# Fitting a nanobody to a bacterial ACB domain

A glutamate stood out on the surface of the target, a bacterial ACB domain-containing protein. It placed a negative charge between a phenylalanine and a lysine, close to a helical patch of leucines and tyrosines.

Target sequence: MNLDDNFKSAADRATKLPKRPPNDILLQLYALYKQGNEGDVTGDRPGFADFEGRAKFDAWNKIKGKSNDEAKQEYISLVEKLEQEAAG

Starting nanobody: QVQLQESGGGLVQPGGSLRLSCAASGRTSIINAMSWFRQAPGKEREFVAVADRLVDRTFYADSVQGRFTVSRDDAKNTVYLQMNSLKPEDTAVYYCAIRLYFNYGGTPDYWGQGTQVTVSA

Co-folded model of the target and the binder:
Amino acid sequence: MNLDDNFKSAADRATKLPKRPPNDILLQLYALYKQGNEGDVTGDRPGFADFEGRAKFDAWNKIKGKSNDEAKQEYISLVEKLEQEAAG
Amino acid sequence: QVQLQESGGGLVQPGGSLRLSCAASGRTSIINAMSWFRQAPGKEREFVAVADRLVDRTFYADSVQGRFTVSRDDAKNTVYLQMNSLKPEDTAVYYCAIRLYFNYGGTPDYWGQGTQVTVSA
């Protein structure tokens, strides 16, 4: 399977984790997913009343410059780590 | 797959109170935000309140701020809407909606069927 197939598989498997990951890990998954599919964050930081949107923007902005393929690989690795922790 | 079931709607006098419930079932561990929307006759569906787990915040539409309280019981995968000081303009079908944490777009993933709230003298 190629990187894109593995990335799509990891995204599907993330929906099936038995436990909800901590919030910082959820933001990390979001950021890596967006960077993998769309590249660097664009647009303005959401307004202060949009707390979730700001947290998501800030997490994505933190990895600005990471290549799409690098982000996909890190996303896959993070999902696999979470699956291993759920199995242990 | 998440299923939503609302309850608690009904007829109430102005100034009265109601408590809506929305129970989620299925793959509930992936639920990030549980929210309430409402639709009055002849109007578009509008946001009412949200309990957002990712940022540990609740947020309300201006029209209900101070009168409505959203809360969630994660053990029961249930969100509640406590509606106090009800007014005739609160009359609407109230919908429960959820957003999953892998929903990278931001619009709700699943909607309930709605429960009618009617506030009349």

Nothing was measured in the laboratory: every structure and outcome was a computer prediction. Residues are numbered sequentially along each chain, without an antibody numbering scheme.

Initially that glutamate, target Glu52, formed a salt bridge with binder Arg99. Of the binder's three loops, CDR1 met target Thr15, Lys16 and Arg20, CDR2 reached from Arg20 to Phe51, and CDR3 laid aromatic rings against Thr15, Leu26, Tyr30 and Tyr33.

## The surface around target Leu26 and Glu52

The Tyr101Phe/Pro108Ile mutant looked like an improvement on the starting design in predicted binding. In CDR3, Tyr101 had rested against target Arg20, Pro21 and Leu26, whereas Phe101 met Leu26 and Tyr30. Binder Ile30 gained contact with target Arg20 and Leu26, and the backbone of binder Ile31 replaced Asn32 as a hydrogen-bond partner of Arg20. Losing the hydroxyl may have suited this nonpolar patch, but although position 108 made no lasting contact, this mutant could not separate the two effects. Both replacements entered the running best.

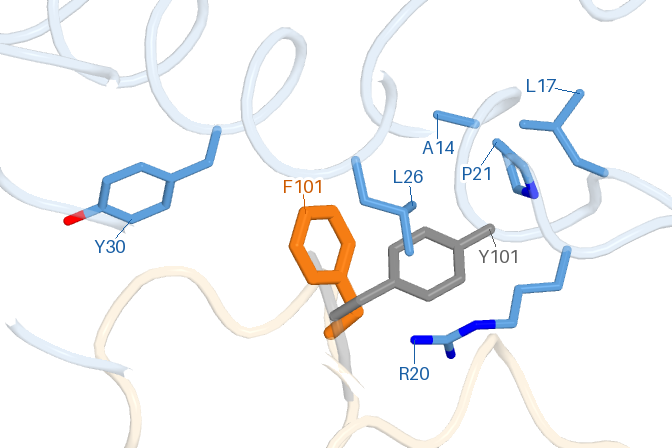
Tyr101Phe, with the old side chain gray, the new one orange, and target residues including Arg20, Pro21, Leu26 and Tyr30 blue. Each close-up shows one of several predicted models, with close polar atoms joined by dashes; the text goes by what most predictions agree on, which may be fewer bonds.

With Leu54Gly in place, predicted binding was far weaker than for the running best. This CDR2 leucine had nestled among target Asn23, Leu26, Leu27, Glu52 and Lys56, its backbone hydrogen-bonded to Asn23. With glycine, the binder could not be placed reliably, suggesting that the side chain served as an anchor. Leu54 stayed.

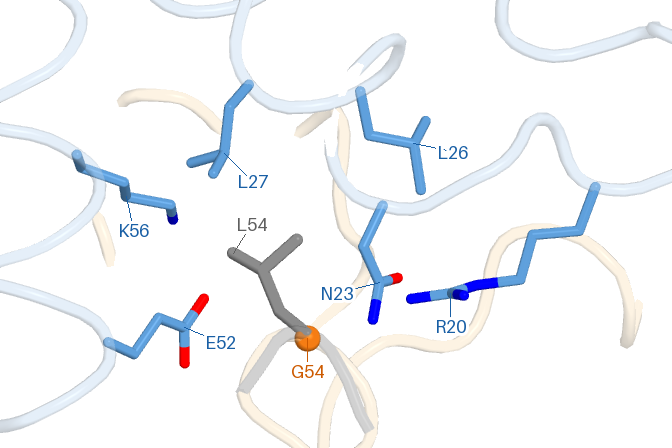
Leu54Gly among target Asn23, Leu26, Leu27, Glu52 and Lys56.

Following Arg99Tyr, the nanobody was expected to bind more weakly. In CDR3, tyrosine touched and hydrogen-bonded to target Glu52, but the salt bridge disappeared, as did the contact between binder Ile30 and target Leu26. The charge pair was apparently worth more than any repulsion between arginine and nearby target Lys56, and Arg99 was retained.

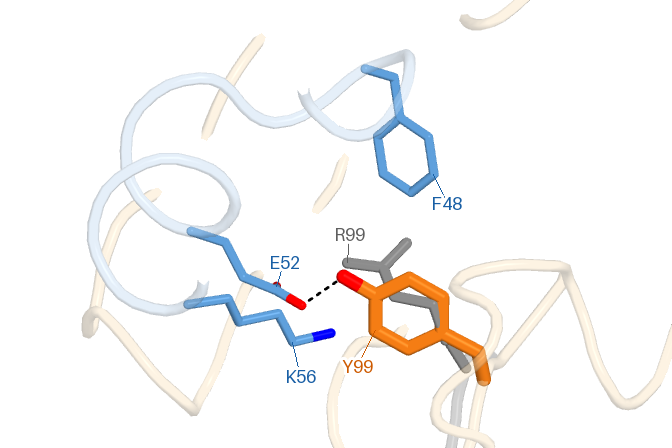
Arg99Tyr beside target Phe48, Glu52 and Lys56.

## Target Arg20 and the tyrosine pair

Compared with the running best, Arg53Leu had a positive computed effect on binding. The CDR2 arginine had lain against target Arg20, bringing positive charges together. Leucine preserved the backbone hydrogen bond to target Asn23, and binder Ile30 gained contact with target Pro21. Relief of repulsion was a likely explanation, and Leu53 was carried forward.

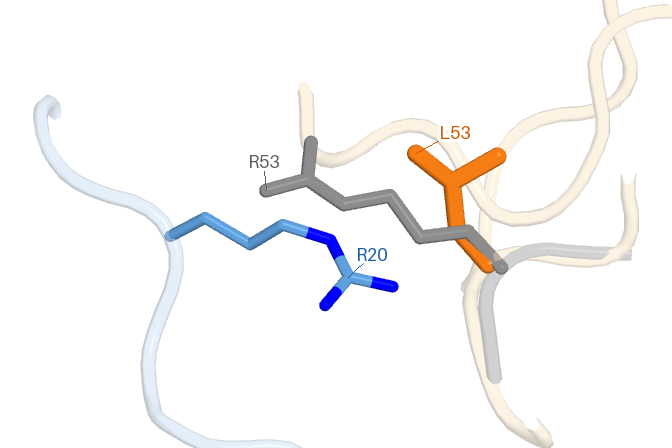
Arg53Leu beside target Arg20.

The Tyr104Phe mutant looked like a step forward in modelled binding. Either ring at this CDR3 position lay against target Tyr30 and Tyr33, so the contacts did not explain the gain. The tyrosine's original hydrogen bond to target Tyr75 was already absent from the running best, perhaps leaving its hydroxyl without a partner. Phe104 was kept.

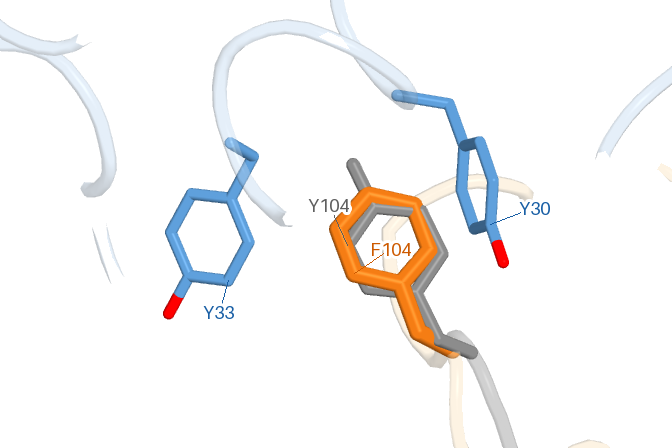
Tyr104Phe beside target Tyr30 and Tyr33.

## Target Thr15 and the adjoining loop

With Phe102Ile in place, binding was predicted to be much weaker. The CDR3 phenylalanine had covered target Ala14 and Thr15, while isoleucine reached only Thr15. Binder Ser29 also lost its hydrogen bond to the Thr15 backbone. A shorter, branched side chain seemed unable to stand in for the flat ring, despite being hydrophobic. Phe102 remained.

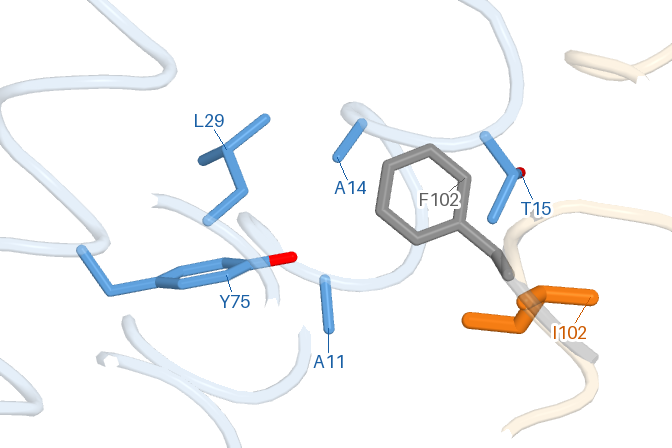
Phe102Ile near target Ala14, Thr15, Leu29 and Tyr75.

After Ser29Asn, the nanobody bound more weakly in the prediction. In CDR1, serine had hydrogen-bonded to the backbone of target Thr15, but asparagine bonded to that of Leu17 and Pro18. Neighbouring binder Ile30 lost its hold on target Leu17, Pro21 and Leu26, so the new bonds probably came at the expense of nonpolar packing. Ser29 was retained.

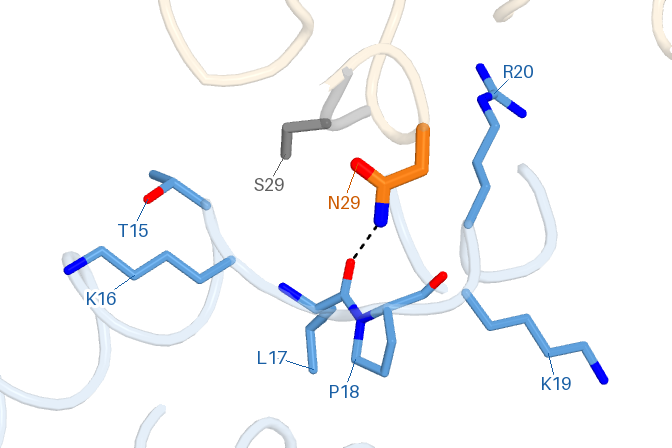
Ser29Asn alongside the target segment from Thr15 to Arg20.

## CDR2 against target Asn23

For Leu53Gly, the computed effect on binding was strongly negative. Glycine kept the backbone hydrogen bond to target Asn23 and added one to Arg20, but binder Arg72 now lay near that same positive residue. Since both leucine and glycine lacked the original charge, neutrality at position 53 was not enough. A floppier loop or the new repulsion may have been responsible, and Leu53 stayed.

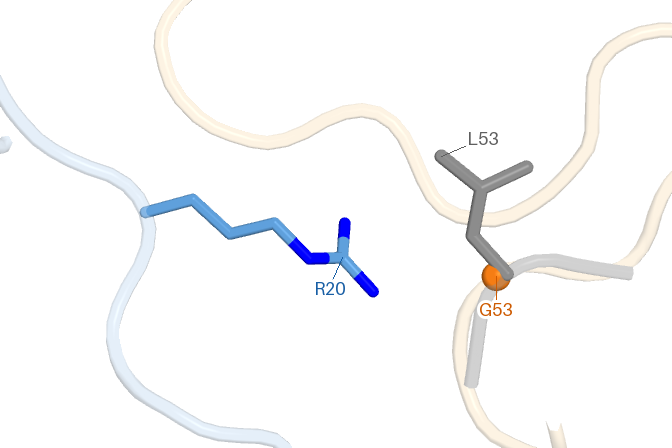
Leu53Gly beside target Arg20.

The Leu54Tyr mutant looked like a large step backward in predicted binding. Tyrosine still met target Asn23 and Glu52, but it left Leu26, Leu27 and Lys56 for Phe51. The whole binder shifted, with its Ile30 moving from target Leu17, Arg20 and Pro21 to Thr15. The leucine's niche appeared too tight for tyrosine, just as glycine had seemed too small to fill it. The replacement was dropped.

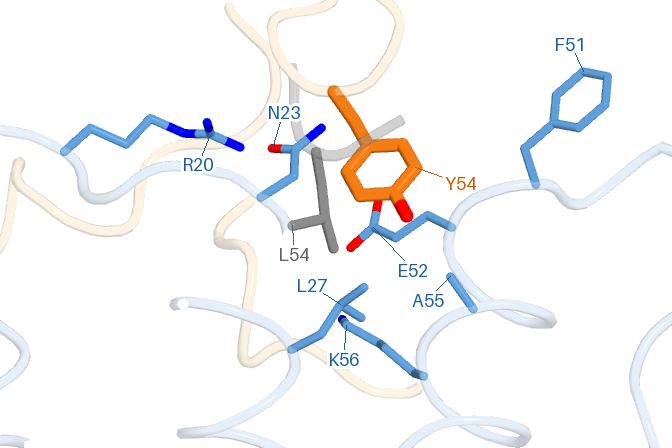
Leu54Tyr among target Asn23, Leu27, Phe51, Glu52 and Lys56.

## The end of CDR1 and the rings of CDR3

With Ala33Ser/Met34Arg in place, modelled binding was stronger than for the running best. Neither original CDR1 residue had made lasting contact with the target. Ser33 only grazed target Glu52, and Arg34 stayed out of the interface. The contacts therefore offered little explanation, and neither replacement could be credited alone. Both were carried forward.

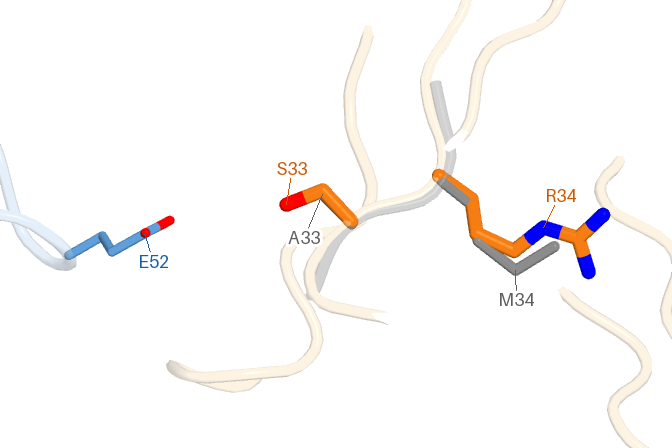
Ala33Ser/Met34Arg with target Glu52.

Following Phe101Tyr, the nanobody was predicted to bind far more weakly. The restored tyrosine kept contact with target Leu26, touched Arg20 and Pro21, and hydrogen-bonded to the Ala14 backbone. Binder Arg27 engaged target Thr15 through Leu17, but binder Ser29 lost its bond to Thr15, and Ile30 left target Leu17 and Arg20. Accommodating the hydroxyl seemingly disturbed CDR1. This isolated reversal supported a role for Phe101 in the earlier gain, and phenylalanine stayed.

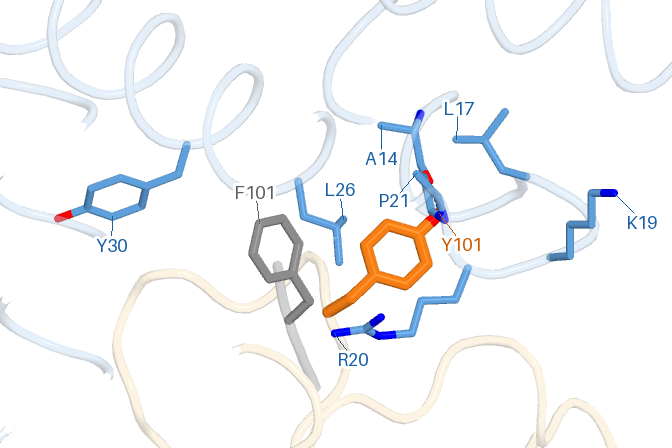
Phe101Tyr among target Ala14, Leu17, Arg20, Pro21 and Leu26.

Set against the running best, Phe59Leu/Phe104Tyr was computed to be unfavourable for binding. Leu59 in CDR2 still touched target Phe51, Tyr104 still lay against target Tyr30 and Tyr33, and binder Phe101 gained contact with Tyr30. These contacts revealed no cause for the decline, and neither replacement was kept.

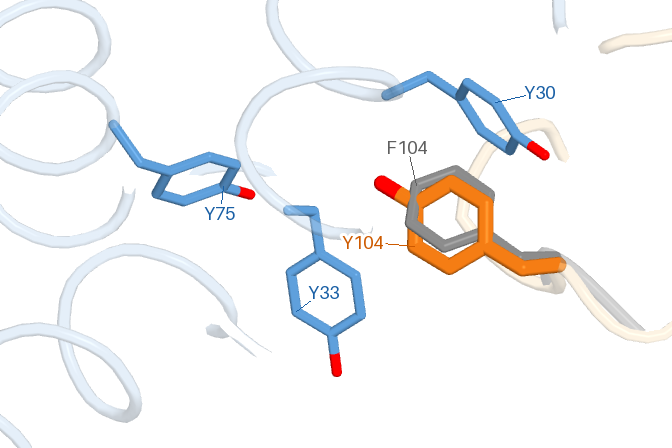
Phe104Tyr from the double mutant, with target Tyr30, Tyr33 and Tyr75.

The Phe104Tyr mutant on its own also looked like a setback in predicted binding. Contact with target Tyr30 and Tyr33 was unchanged, so the cost may have come from shielding a hydroxyl from water without a steady hydrogen bond in return. This agreed with the earlier gain from Tyr104Phe, while leaving the effect of Phe59Leu unresolved. Phe104 remained.

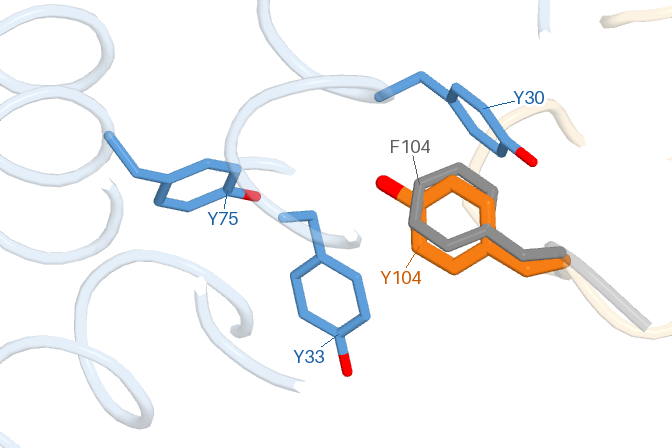
Phe104Tyr alone, with target Tyr30, Tyr33 and Tyr75.

## Across the site from target Glu52 to Ala14

With Asn32Tyr in place, expected binding was far weaker. In the running best, this CDR1 asparagine hydrogen-bonded to target Glu52, whereas the mutant yielded no dependable arrangement of the complex. A bulky ring probably could not fit where the small amide had served. Asn32 was retained.

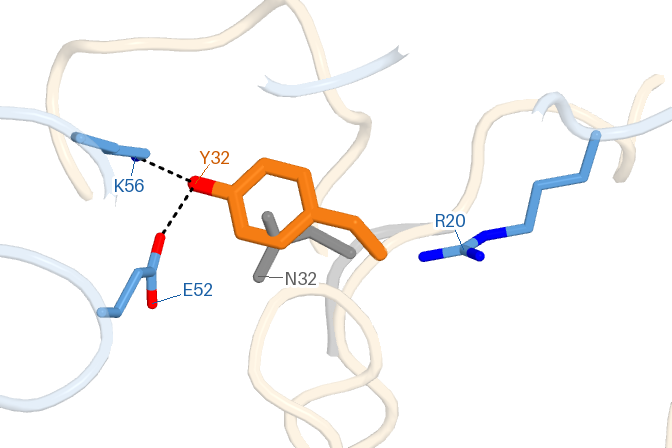
Asn32Tyr near target Arg20, Glu52 and Lys56.

Following Ile31Glu/Phe102Arg, modelled binding fell sharply. Glu31 in CDR1 preserved the backbone hydrogen bond to target Arg20 but formed no salt bridge with it. Arg102 gave up the ring's contacts with target Ala14 and Thr15, and binder Leu53 lost a contact it had by then made with Arg20. The Phe102Ile result made the missing ring a plausible cause, though Glu31 could have contributed. Both replacements were discarded.

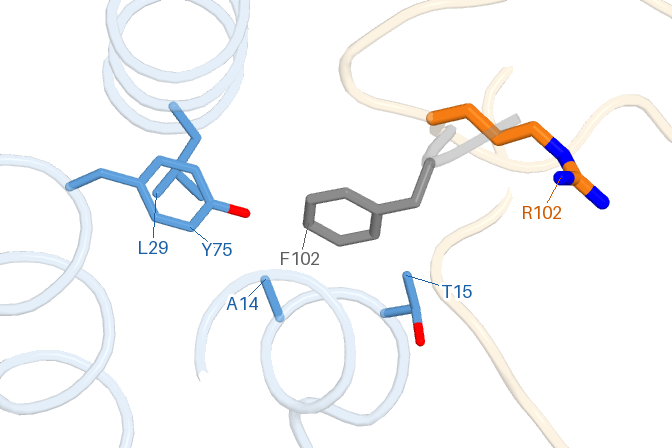
Phe102Arg near target Ala14, Thr15, Leu29 and Tyr75.

For Leu54Phe/Phe101Arg, the computed outcome was strongly negative for binding. Binder Leu54 and Phe101 had converged on target Leu26 from CDR2 and CDR3, and without them no trustworthy placement emerged. Extra bulk at position 54, a charge against the nonpolar patch, or both may have been to blame. The running best was unchanged.

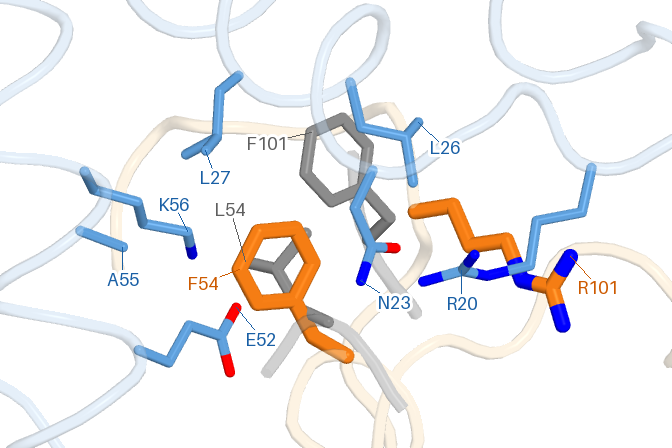
Leu54Phe/Phe101Arg among target Arg20, Asn23, Leu26, Leu27, Glu52 and Lys56.

## The interface as a whole

The best design overall carried Ala33Ser/Met34Arg/Arg53Leu/Tyr101Phe/Tyr104Phe/Pro108Ile and was predicted to bind far better than the starting nanobody, with a confidently modelled interface.

Final sequence: QVQLQESGGGLVQPGGSLRLSCAASGRTSIINSRSWFRQAPGKEREFVAVADLLVDRTFYADSVQGRFTVSRDDAKNTVYLQMNSLKPEDTAVYYCAIRLFFNFGGTIDYWGQGTQVTVSA

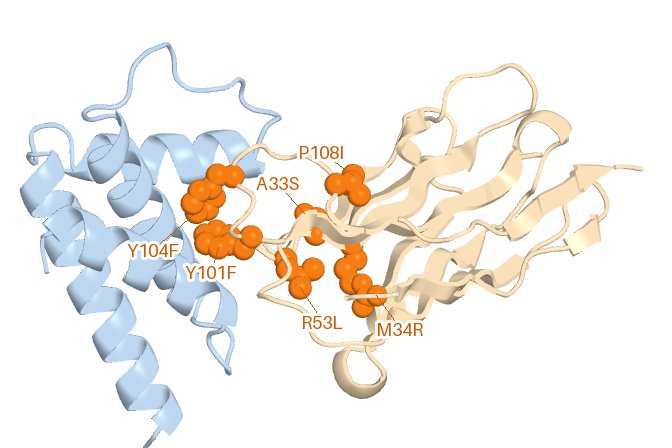
The final complex, with the target pale blue, the binder pale orange, and side chains that differ from the start as orange spheres.

The predictions favoured a closely fitted hydrophobic centre. On the binder, this meant leucine at position 54 against target Leu26 and Leu27, and phenylalanine at 101 against Leu26, at 102 against Ala14 and Thr15, and at 104 against Tyr30 and Tyr33. Binder Ile30 covered the target loop around Arg20, and several poorer mutants loosened its packing. Beside that arginine, leucine was preferred at binder position 53.

Around this centre, the predictions favoured small polar side chains at binder Ser29 and Asn32, bonding to the target's Thr15 backbone and Glu52 respectively, and a positive charge at Arg99 to pair with Glu52. They argued against glycine at binder position 53 or 54, arginine at 53, tyrosine at 32, 54 or 99, hydroxyls on the rings at 101 and 104, and loss of the ring at 102.